Mutations in a minibinder designed against thioredoxin

The target is thioredoxin from Candidatus Melainabacteria bacterium.

Target sequence: MKEAFIIFVIALIIGSIWNGSQQPGGTSSAPQQTPGAAQQTASEEALNSMASVDESNFESEVIDSQTPVLVDFYADTCGPCKKMEPILAEVATEYQGSLKVARVDVLRAPHLAQKYQISSIPVFMVFKEGKCEYSTTGAMPKTQVVAMVKPYLESQKPGTGTAAD

Starting binder: SPDVYHLYRIGELAFALVYLDDNEFEVYIAYDPDDDEDDKEYYKKLYYRIVDEYKRDGKIPDFLKQYQQ

Predicted structure:
């Protein structure tokens, strides 16, 4: 039986702006983005729950944060990274106020990628009080993301049940 | 595990991203469009070298290890 060998070769040149004009550029008939208002609002709020972080704001958004920060090191061309985006948006919305979710595009923040020795993506790091307390690599289900961040959320305040019966 | 893209820094603001699993091989070269033409030509040659060596050997080329940072 012959083994089928599928090779996808994608050559993208990404800088600040790829003018893309030459070869494929012609008519990218971009689908008209005429979204439904309600769905667009919900998607827009979910996306706005995450911070875009680069070298210019990493200190203020991550190191100086008053709450724990889950940092996602990613790139737009990375399939596993894209799969994580809706998961991270859900986590960011669910833990708003207790956890900040920040995303670092390694192609736009090369010195951060070098500083934290990012050699594959996605990488997730949990920062608390300016220190990286945990790091792991690779796409994962939401339950694993939650398990990873929960130990670092708010000081364990025991529920003060109604002890005075 | 195949749930990652490998990141190789091939210049100060230039990267190769390489993915390989049982069915797919993907290569992206990201670079600053304001780099001079000699640097851009170098990155283009690296792209073709990565593709050619993959076609020959069926794996991520070993020469990329020099760029692991």
């Amino acid at each position: 039986m012959k083994e089928a060998f599928i090779i996808f070769v994608i050559a993208l040149i990404i800088g600040s702006i790829w003018n893309g004009s030459q070869q494929p550029g012609g008519t990218s008939s971009a689908p008209q983005q005429t979204p439904g208002a309600a769905q667009q609002t919900a998607s827009e709020e979910a996306l706005n729950s995450m911070a875009s972080v680069d070298e210019s704001n990493f200190e203020s958004e991550v190191i100086d944060s008053q709450t724990p920060v889950l940092v996602d090191f990613y790139a737009d061309t990375c399939g596993p990274c894209k799969k994580m985006e809706p998961i991270l948006a859900e986590v960011a919305t669910e833990y708003q106020g207790s956890l900040k979710v920040a995303r670092v595009d390694v192609l736009r923040a090369p010195h951060l990628a070098q500083k934290y020795q990012i050699s594959s993506i996605p990488v997730f790091m949990v920062f608390k009080e300016g220190k990286c307390e945990y790091s792991t690599t690779g796409a994962m289900p939401k339950t694993q993301v939650v398990a990873m961040v929960k130990p670092y959320l708010e000081s364990q305040k025991p529920g003060t049940g109604t002890a005075a019966d | 595990s195949p749930d990652v893209y490998h990141l190789y820094r091939i210049g100060e603001l230039a990267f190769a991203l390489v993915y390989l699993d049982d069915n797919e091989f993907e290569v992206y070269i990201a670079y600053d469009p304001d780099d001079d033409e000699d640097d851009k030509e170098y990155y283009k040659k690296l792209y073709y070298r990565i593709v050619d060596e993959y076609k020959r050997d069926g794996k991520i080329p070993d020469f990329l290890k020099q760029y692991q940072q």

All structures and binding outcomes here are computed predictions, not measurements.

The first trial puts Leu7→Gln into the starting binder, and the result is far inferior by the score to that template, the best design so far. Leu7, on the binder's first strand, rests against target Val106, Ile118 and Ser119 and shares a backbone hydrogen bond with Ser119. With glutamine, no reliable complex is predicted, probably because an amide suits this greasy patch poorly.

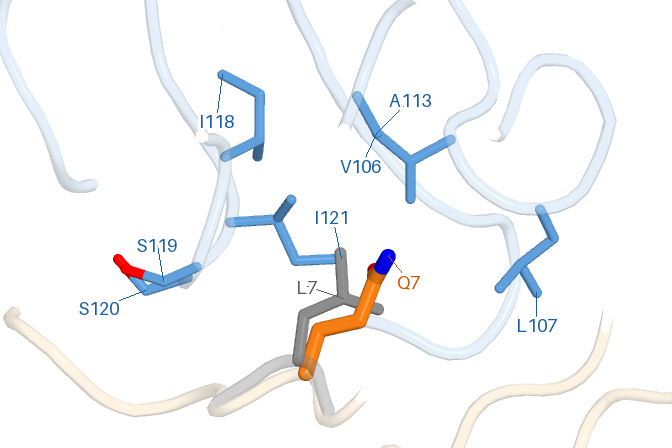
Leu7→Gln near target Val106, Ile118 and Ser119, with the old side chain gray, the new one orange and target residues blue. In every panel, a dashed line is a polar contact in that particular model; only those that persist from model to model count as bonds in the text.

Leu7→Glu is likewise far inferior. Again the binder finds no convincing placement. Burying a carboxylate beside target Val106 and Ile118 should be costly, and both replacements suggest that this site needs hydrocarbon.

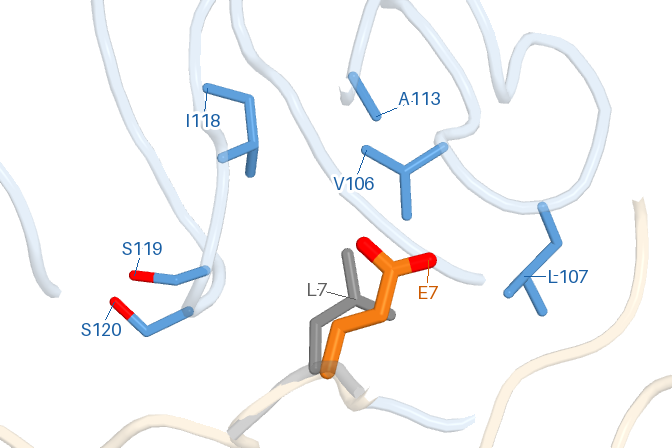
Leu7→Glu near target Val106, Ile118 and Ser119.

Leu13→Ile with Ala30→Leu scores as inferior. Loop residue 13 still touches target Pro110, while Leu30, on the third strand, keeps target Leu107 and adds target Ile7. The binder shifts: its Leu17 trades target Leu107 for Ile121, and its Pro33 and Val51 reach target Ala4 and Ile10. The added contacts don't explain the decline, and neither mutation can be singled out.

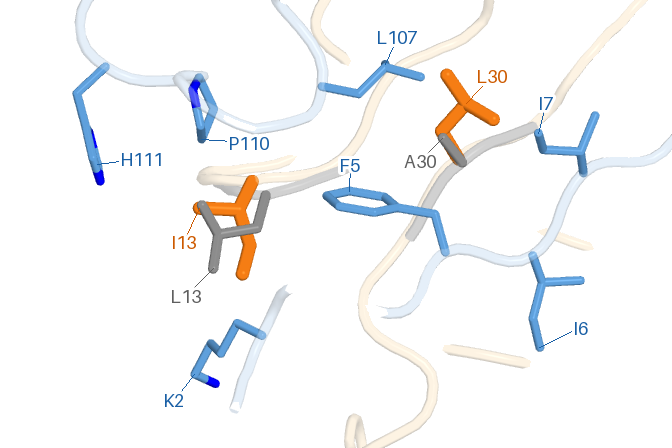
Leu13→Ile and Ala30→Leu near target Ile7, Leu107 and Pro110.

Val4→Ala is superior by the score and becomes the template. Valine in this loop presses on target Ser120 and Ile121, whereas alanine only grazes them and their neighbors. The binder resettles, bringing its Pro2 onto target Thr137, although its Tyr5 stops packing against target Ile121 and its Leu17 leaves target Leu107. A smaller side chain may let the N-terminal loop sit more comfortably.

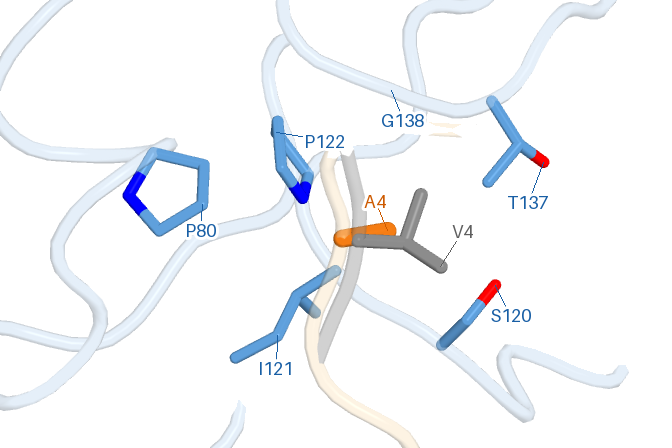
Val4→Ala among target Pro80, Ser120, Ile121 and Thr137.

With Phe15→Asn, the design is markedly inferior. The ring projects from the binder's second strand onto target Leu107 and Pro110, and without it no dependable complex emerges. A small amide presumably cannot cover that nonpolar surface.

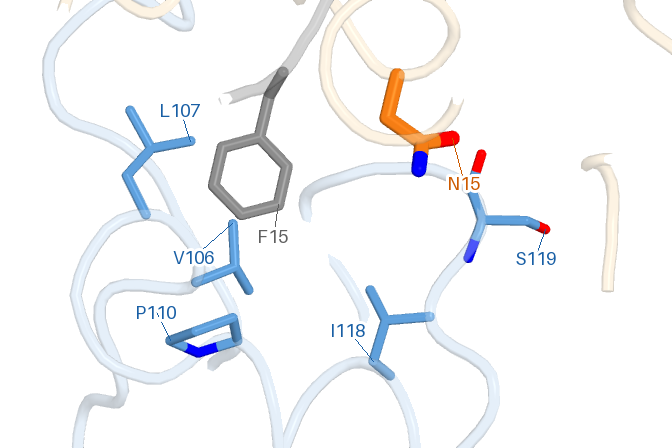
Phe15→Asn near target Leu107 and Pro110.

Gln69→Met gives a superior design, which is carried forward. At the binder's C-terminus, glutamine touches target Gln114 and hydrogen-bonds to the backbone of target Ile118. In a shifted pose, methionine gives up that bond and lies against Ala113 and Gln114 of the target helix. Flexible, nonpolar packing appears to be worth more here.

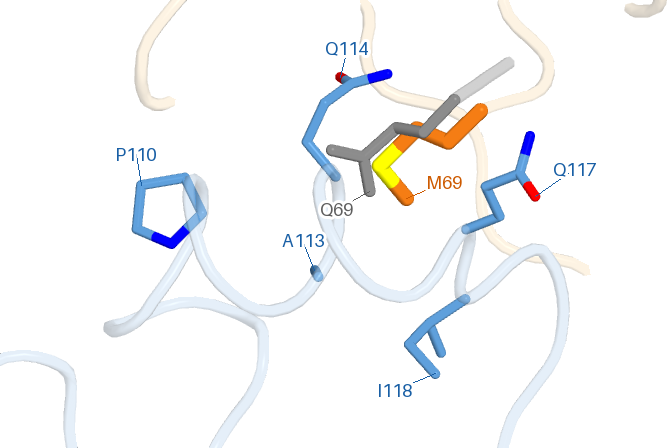
Gln69→Met near target Ala113, Gln114 and Ile118.

The score ranks Tyr28→His as inferior. On the third strand, tyrosine spans target Val9 and Thr77, but histidine retains only Val9, and binder Arg9 also loses its packing on target Pro110. The smaller ring seems too short to bridge the two parts of the target.

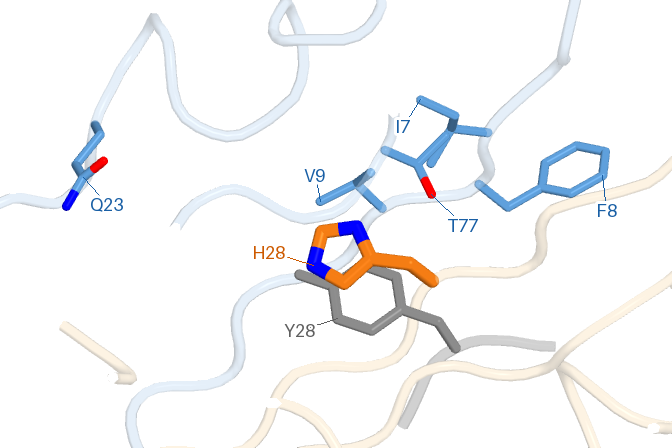
Tyr28→His near target Val9 and Thr77.

Tyr54→Gln is inferior by a wide margin. Neither residue, in the binder's helix, contacts the target consistently. Yet the pose moves, separating binder Pro2 from target Thr137 and binder Arg9 from target Pro110. The effect may be indirect, through the binder's own fold.

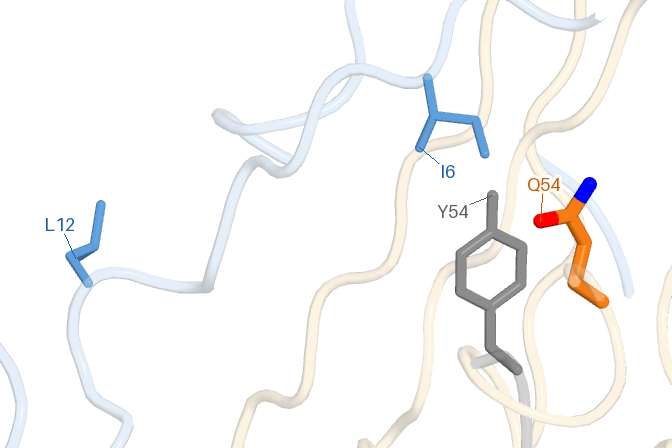
Tyr54→Gln with target Ile6 and Leu12.

Pairing Ala4→Gln with Met69→Gln produces a far inferior design. Gln4 packs against target Ser120 and hydrogen-bonds to it, but the binder shifts and its Pro2 leaves target Thr137. Gln69 holds no lasting contact where methionine met target Ala113 and Gln114. Crowding at position 4 and lost packing at 69 could both contribute.

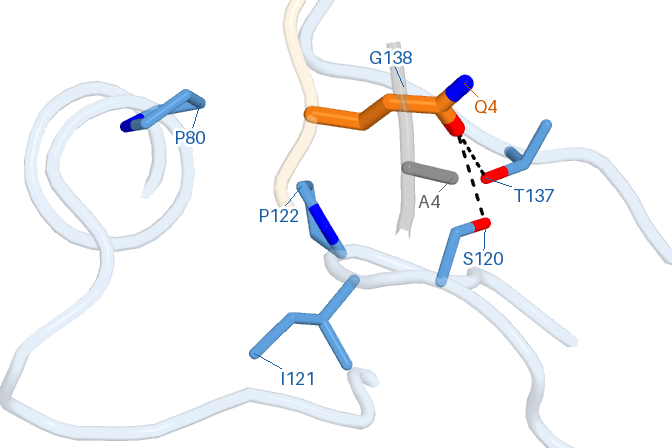
Ala4→Gln near target Ser120, Ile121 and Thr137.

Asp3→Glu proves far inferior by the score. Both acids in this loop touch target Pro80, form a salt bridge with Lys83 and share a backbone hydrogen bond with Ala139. Glutamate, however, no longer packs on Ala139, and binder Pro2 loses target Thr137. The extra methylene apparently spoils a close fit, even with the charge preserved.

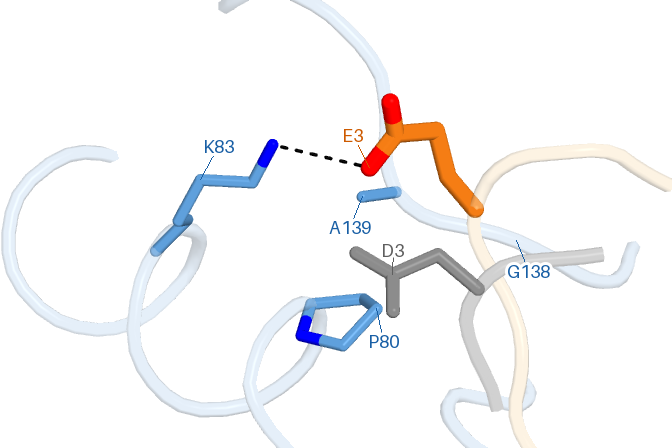
Asp3→Glu near target Pro80, Lys83 and Ala139.

Asn23→Leu together with Tyr31→Ile is also greatly inferior. Loop residue 23, previously without a regular partner, gains a backbone hydrogen bond to target Ile14, while strand residue 31 switches its packing from target Phe8 to Ile7. As the binder moves, its Pro2 leaves target Thr137, its Arg9 leaves target Pro110, and its Asp3 loses the salt bridge to target Lys83. Those losses may outweigh the new bond, though either mutation could be responsible.

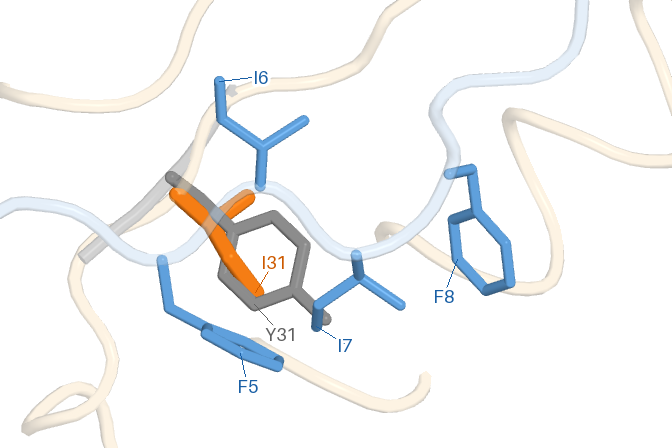
Tyr31→Ile near target Ile7 and Phe8.

For Ile29→Ala, the outcome is far inferior. This third-strand isoleucine merely brushes target Phe8, yet alanine leaves no credible predicted complex. So light a contact hardly explains the result, and the side chain may instead support the binder's core.

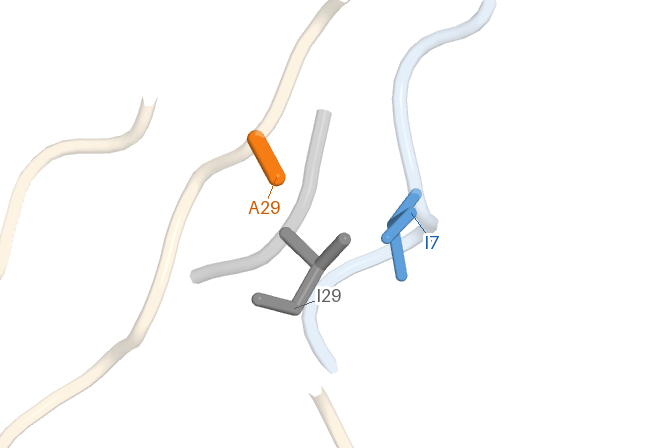
Ile29→Ala near target Ile7.

Ala30→Arg leaves the score essentially unchanged, and the template stays. Arginine keeps target Leu107, reaches target Ile13 and forms a salt bridge with target Asp76, while binder Arg9 slips off target Pro110. A long side chain evidently fits, but its new contacts bring no net predicted benefit.

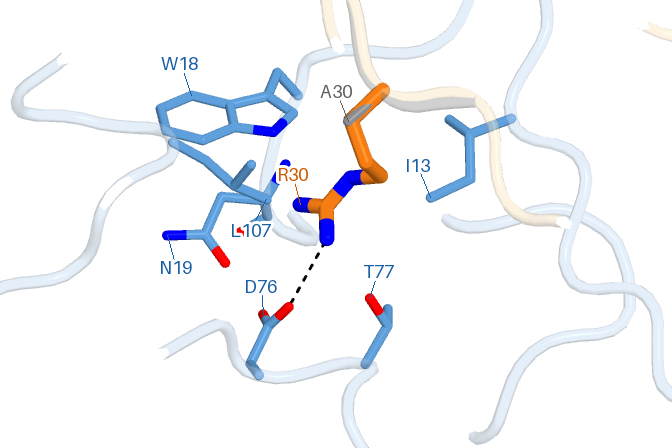
Ala30→Arg near target Ile13, Asp76 and Leu107.

Leu13→Asn combined with Ala30→Ser is superior and supplies the new template. Where leucine packed on target Pro110, asparagine just skims it and target Phe5. Ser30 keeps the contact with target Leu107, and binder Leu17 returns to that residue. The restored packing may help, but the gain cannot be assigned to either mutation.

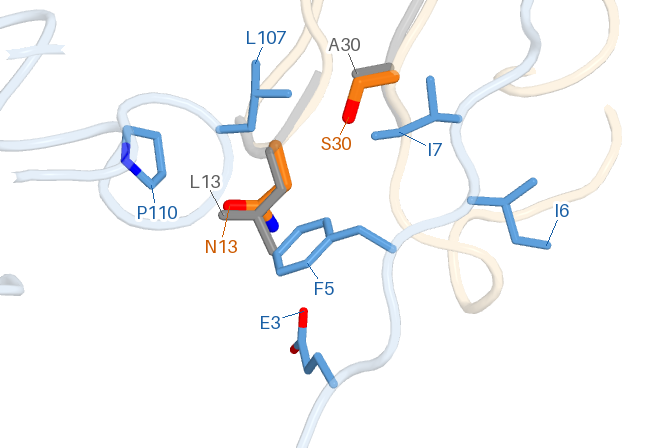
Leu13→Asn and Ala30→Ser near target Phe5, Leu107 and Pro110.

On its own, Met69→Gln is inferior by the score. Methionine now lies along target Ala113, Gln114 and Gln117, none of which glutamine holds steadily. The binder shifts, and its Pro33 and Tyr47 lose target Ala4 and Ile10, respectively. This supports the idea that methionine helps secure the C-terminus.

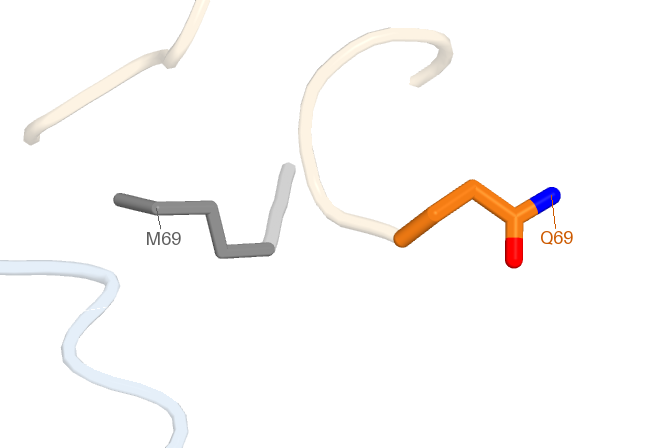
Met69→Gln, with no target residue close enough to be drawn.

Arg9→Phe plus Tyr48→Val comes out far inferior. Arg9, on the first strand, packs on target Pro110 and hydrogen-bonds to Gln114, whereas phenylalanine lies on Ala113 and Gln114 without that bond. Helix residue 48 has no persistent target contact in either form. In the altered pose, binder Tyr5 gains target Thr77 and Ile121, but binder Pro2 loses target Thr137 and binder Asp3 loses target Pro80 and Lys83. The missing hydrogen bond and a disturbed binder helix are both possible causes.

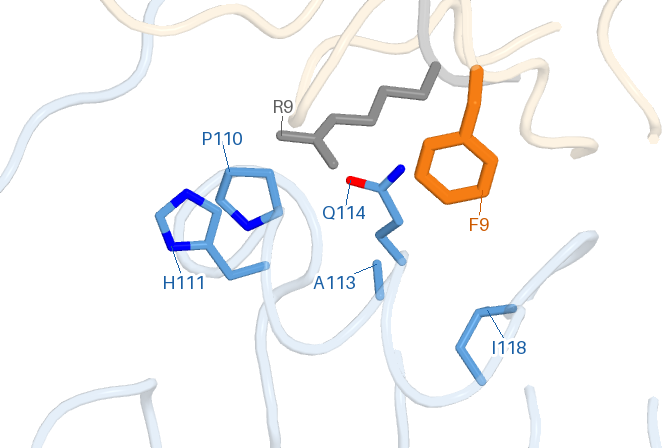
Arg9→Phe near target Pro110, Ala113 and Gln114.

Asp3→Glu with Glu12→Trp yields an inferior design. Trp12 packs on target His111, where the loop's glutamate only glanced off Pro110. Glu3 again keeps its salt bridge but loses packing on target Ala139, and binder Pro2 again leaves target Thr137. The decline is smaller than with Asp3→Glu alone, but the templates differ, so any benefit from tryptophan is uncertain.

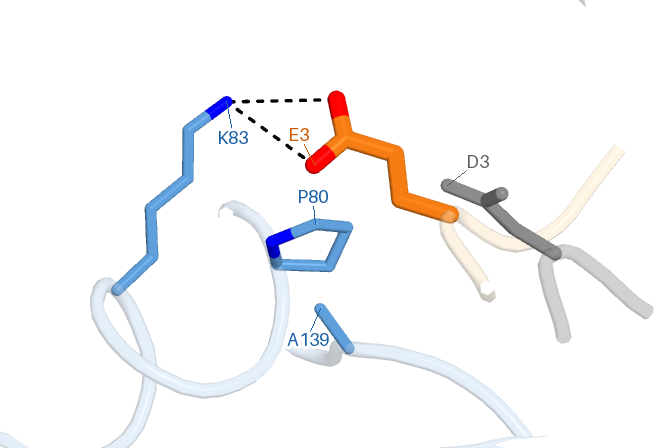
Asp3→Glu near target Pro80, Lys83 and Ala139.

The best design carries Val4→Ala, Leu13→Asn, Ala30→Ser and Gln69→Met. It is far superior to the start by the score, and its interface is confidently predicted.

Final binder: SPDAYHLYRIGENAFALVYLDDNEFEVYISYDPDDDEDDKEYYKKLYYRIVDEYKRDGKIPDFLKQYQM

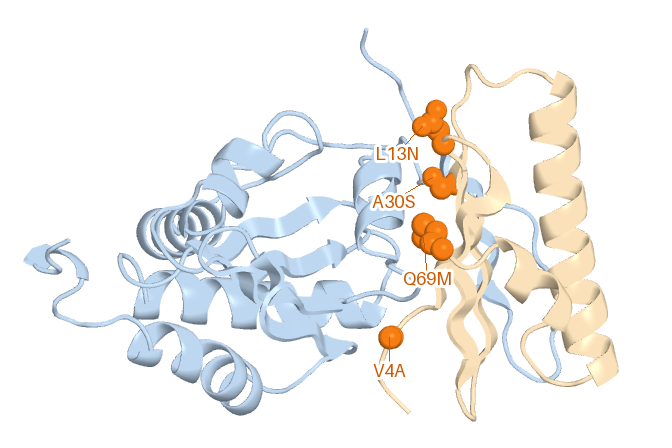
The final complex, with the target pale blue, the binder pale orange and side chains that differ from the start as orange spheres.

The predictions favor a hydrophobic center, with binder Leu7 against target Val106 and Ile118, and binder Phe15 over target Leu107 and Pro110. Backbone hydrogen bonds join binder Tyr5 and Leu7 to target Ile121 and Ser119, and binder Phe25, Ile29 and Tyr31 to target Leu12, Phe8 and Ile6. Binder Tyr28 supplies a ring long enough to span target Val9 and Thr77.

At the binder's N-terminus, the predictions prefer the short acid Asp3 beside target Lys83 and the small Ala4, with Pro2 resting on target Thr137. Along the target helix around Gln114, they favor methionine at binder position 69, and the best design retains hydrogen-bonding Arg9. Asn13 and Ser30 are supported only as a pair. The changes to avoid are polar replacements at 7 or 15, a longer acid at 3, and trimming Ile29 or Tyr54, which appear to matter despite little direct side-chain contact with the target.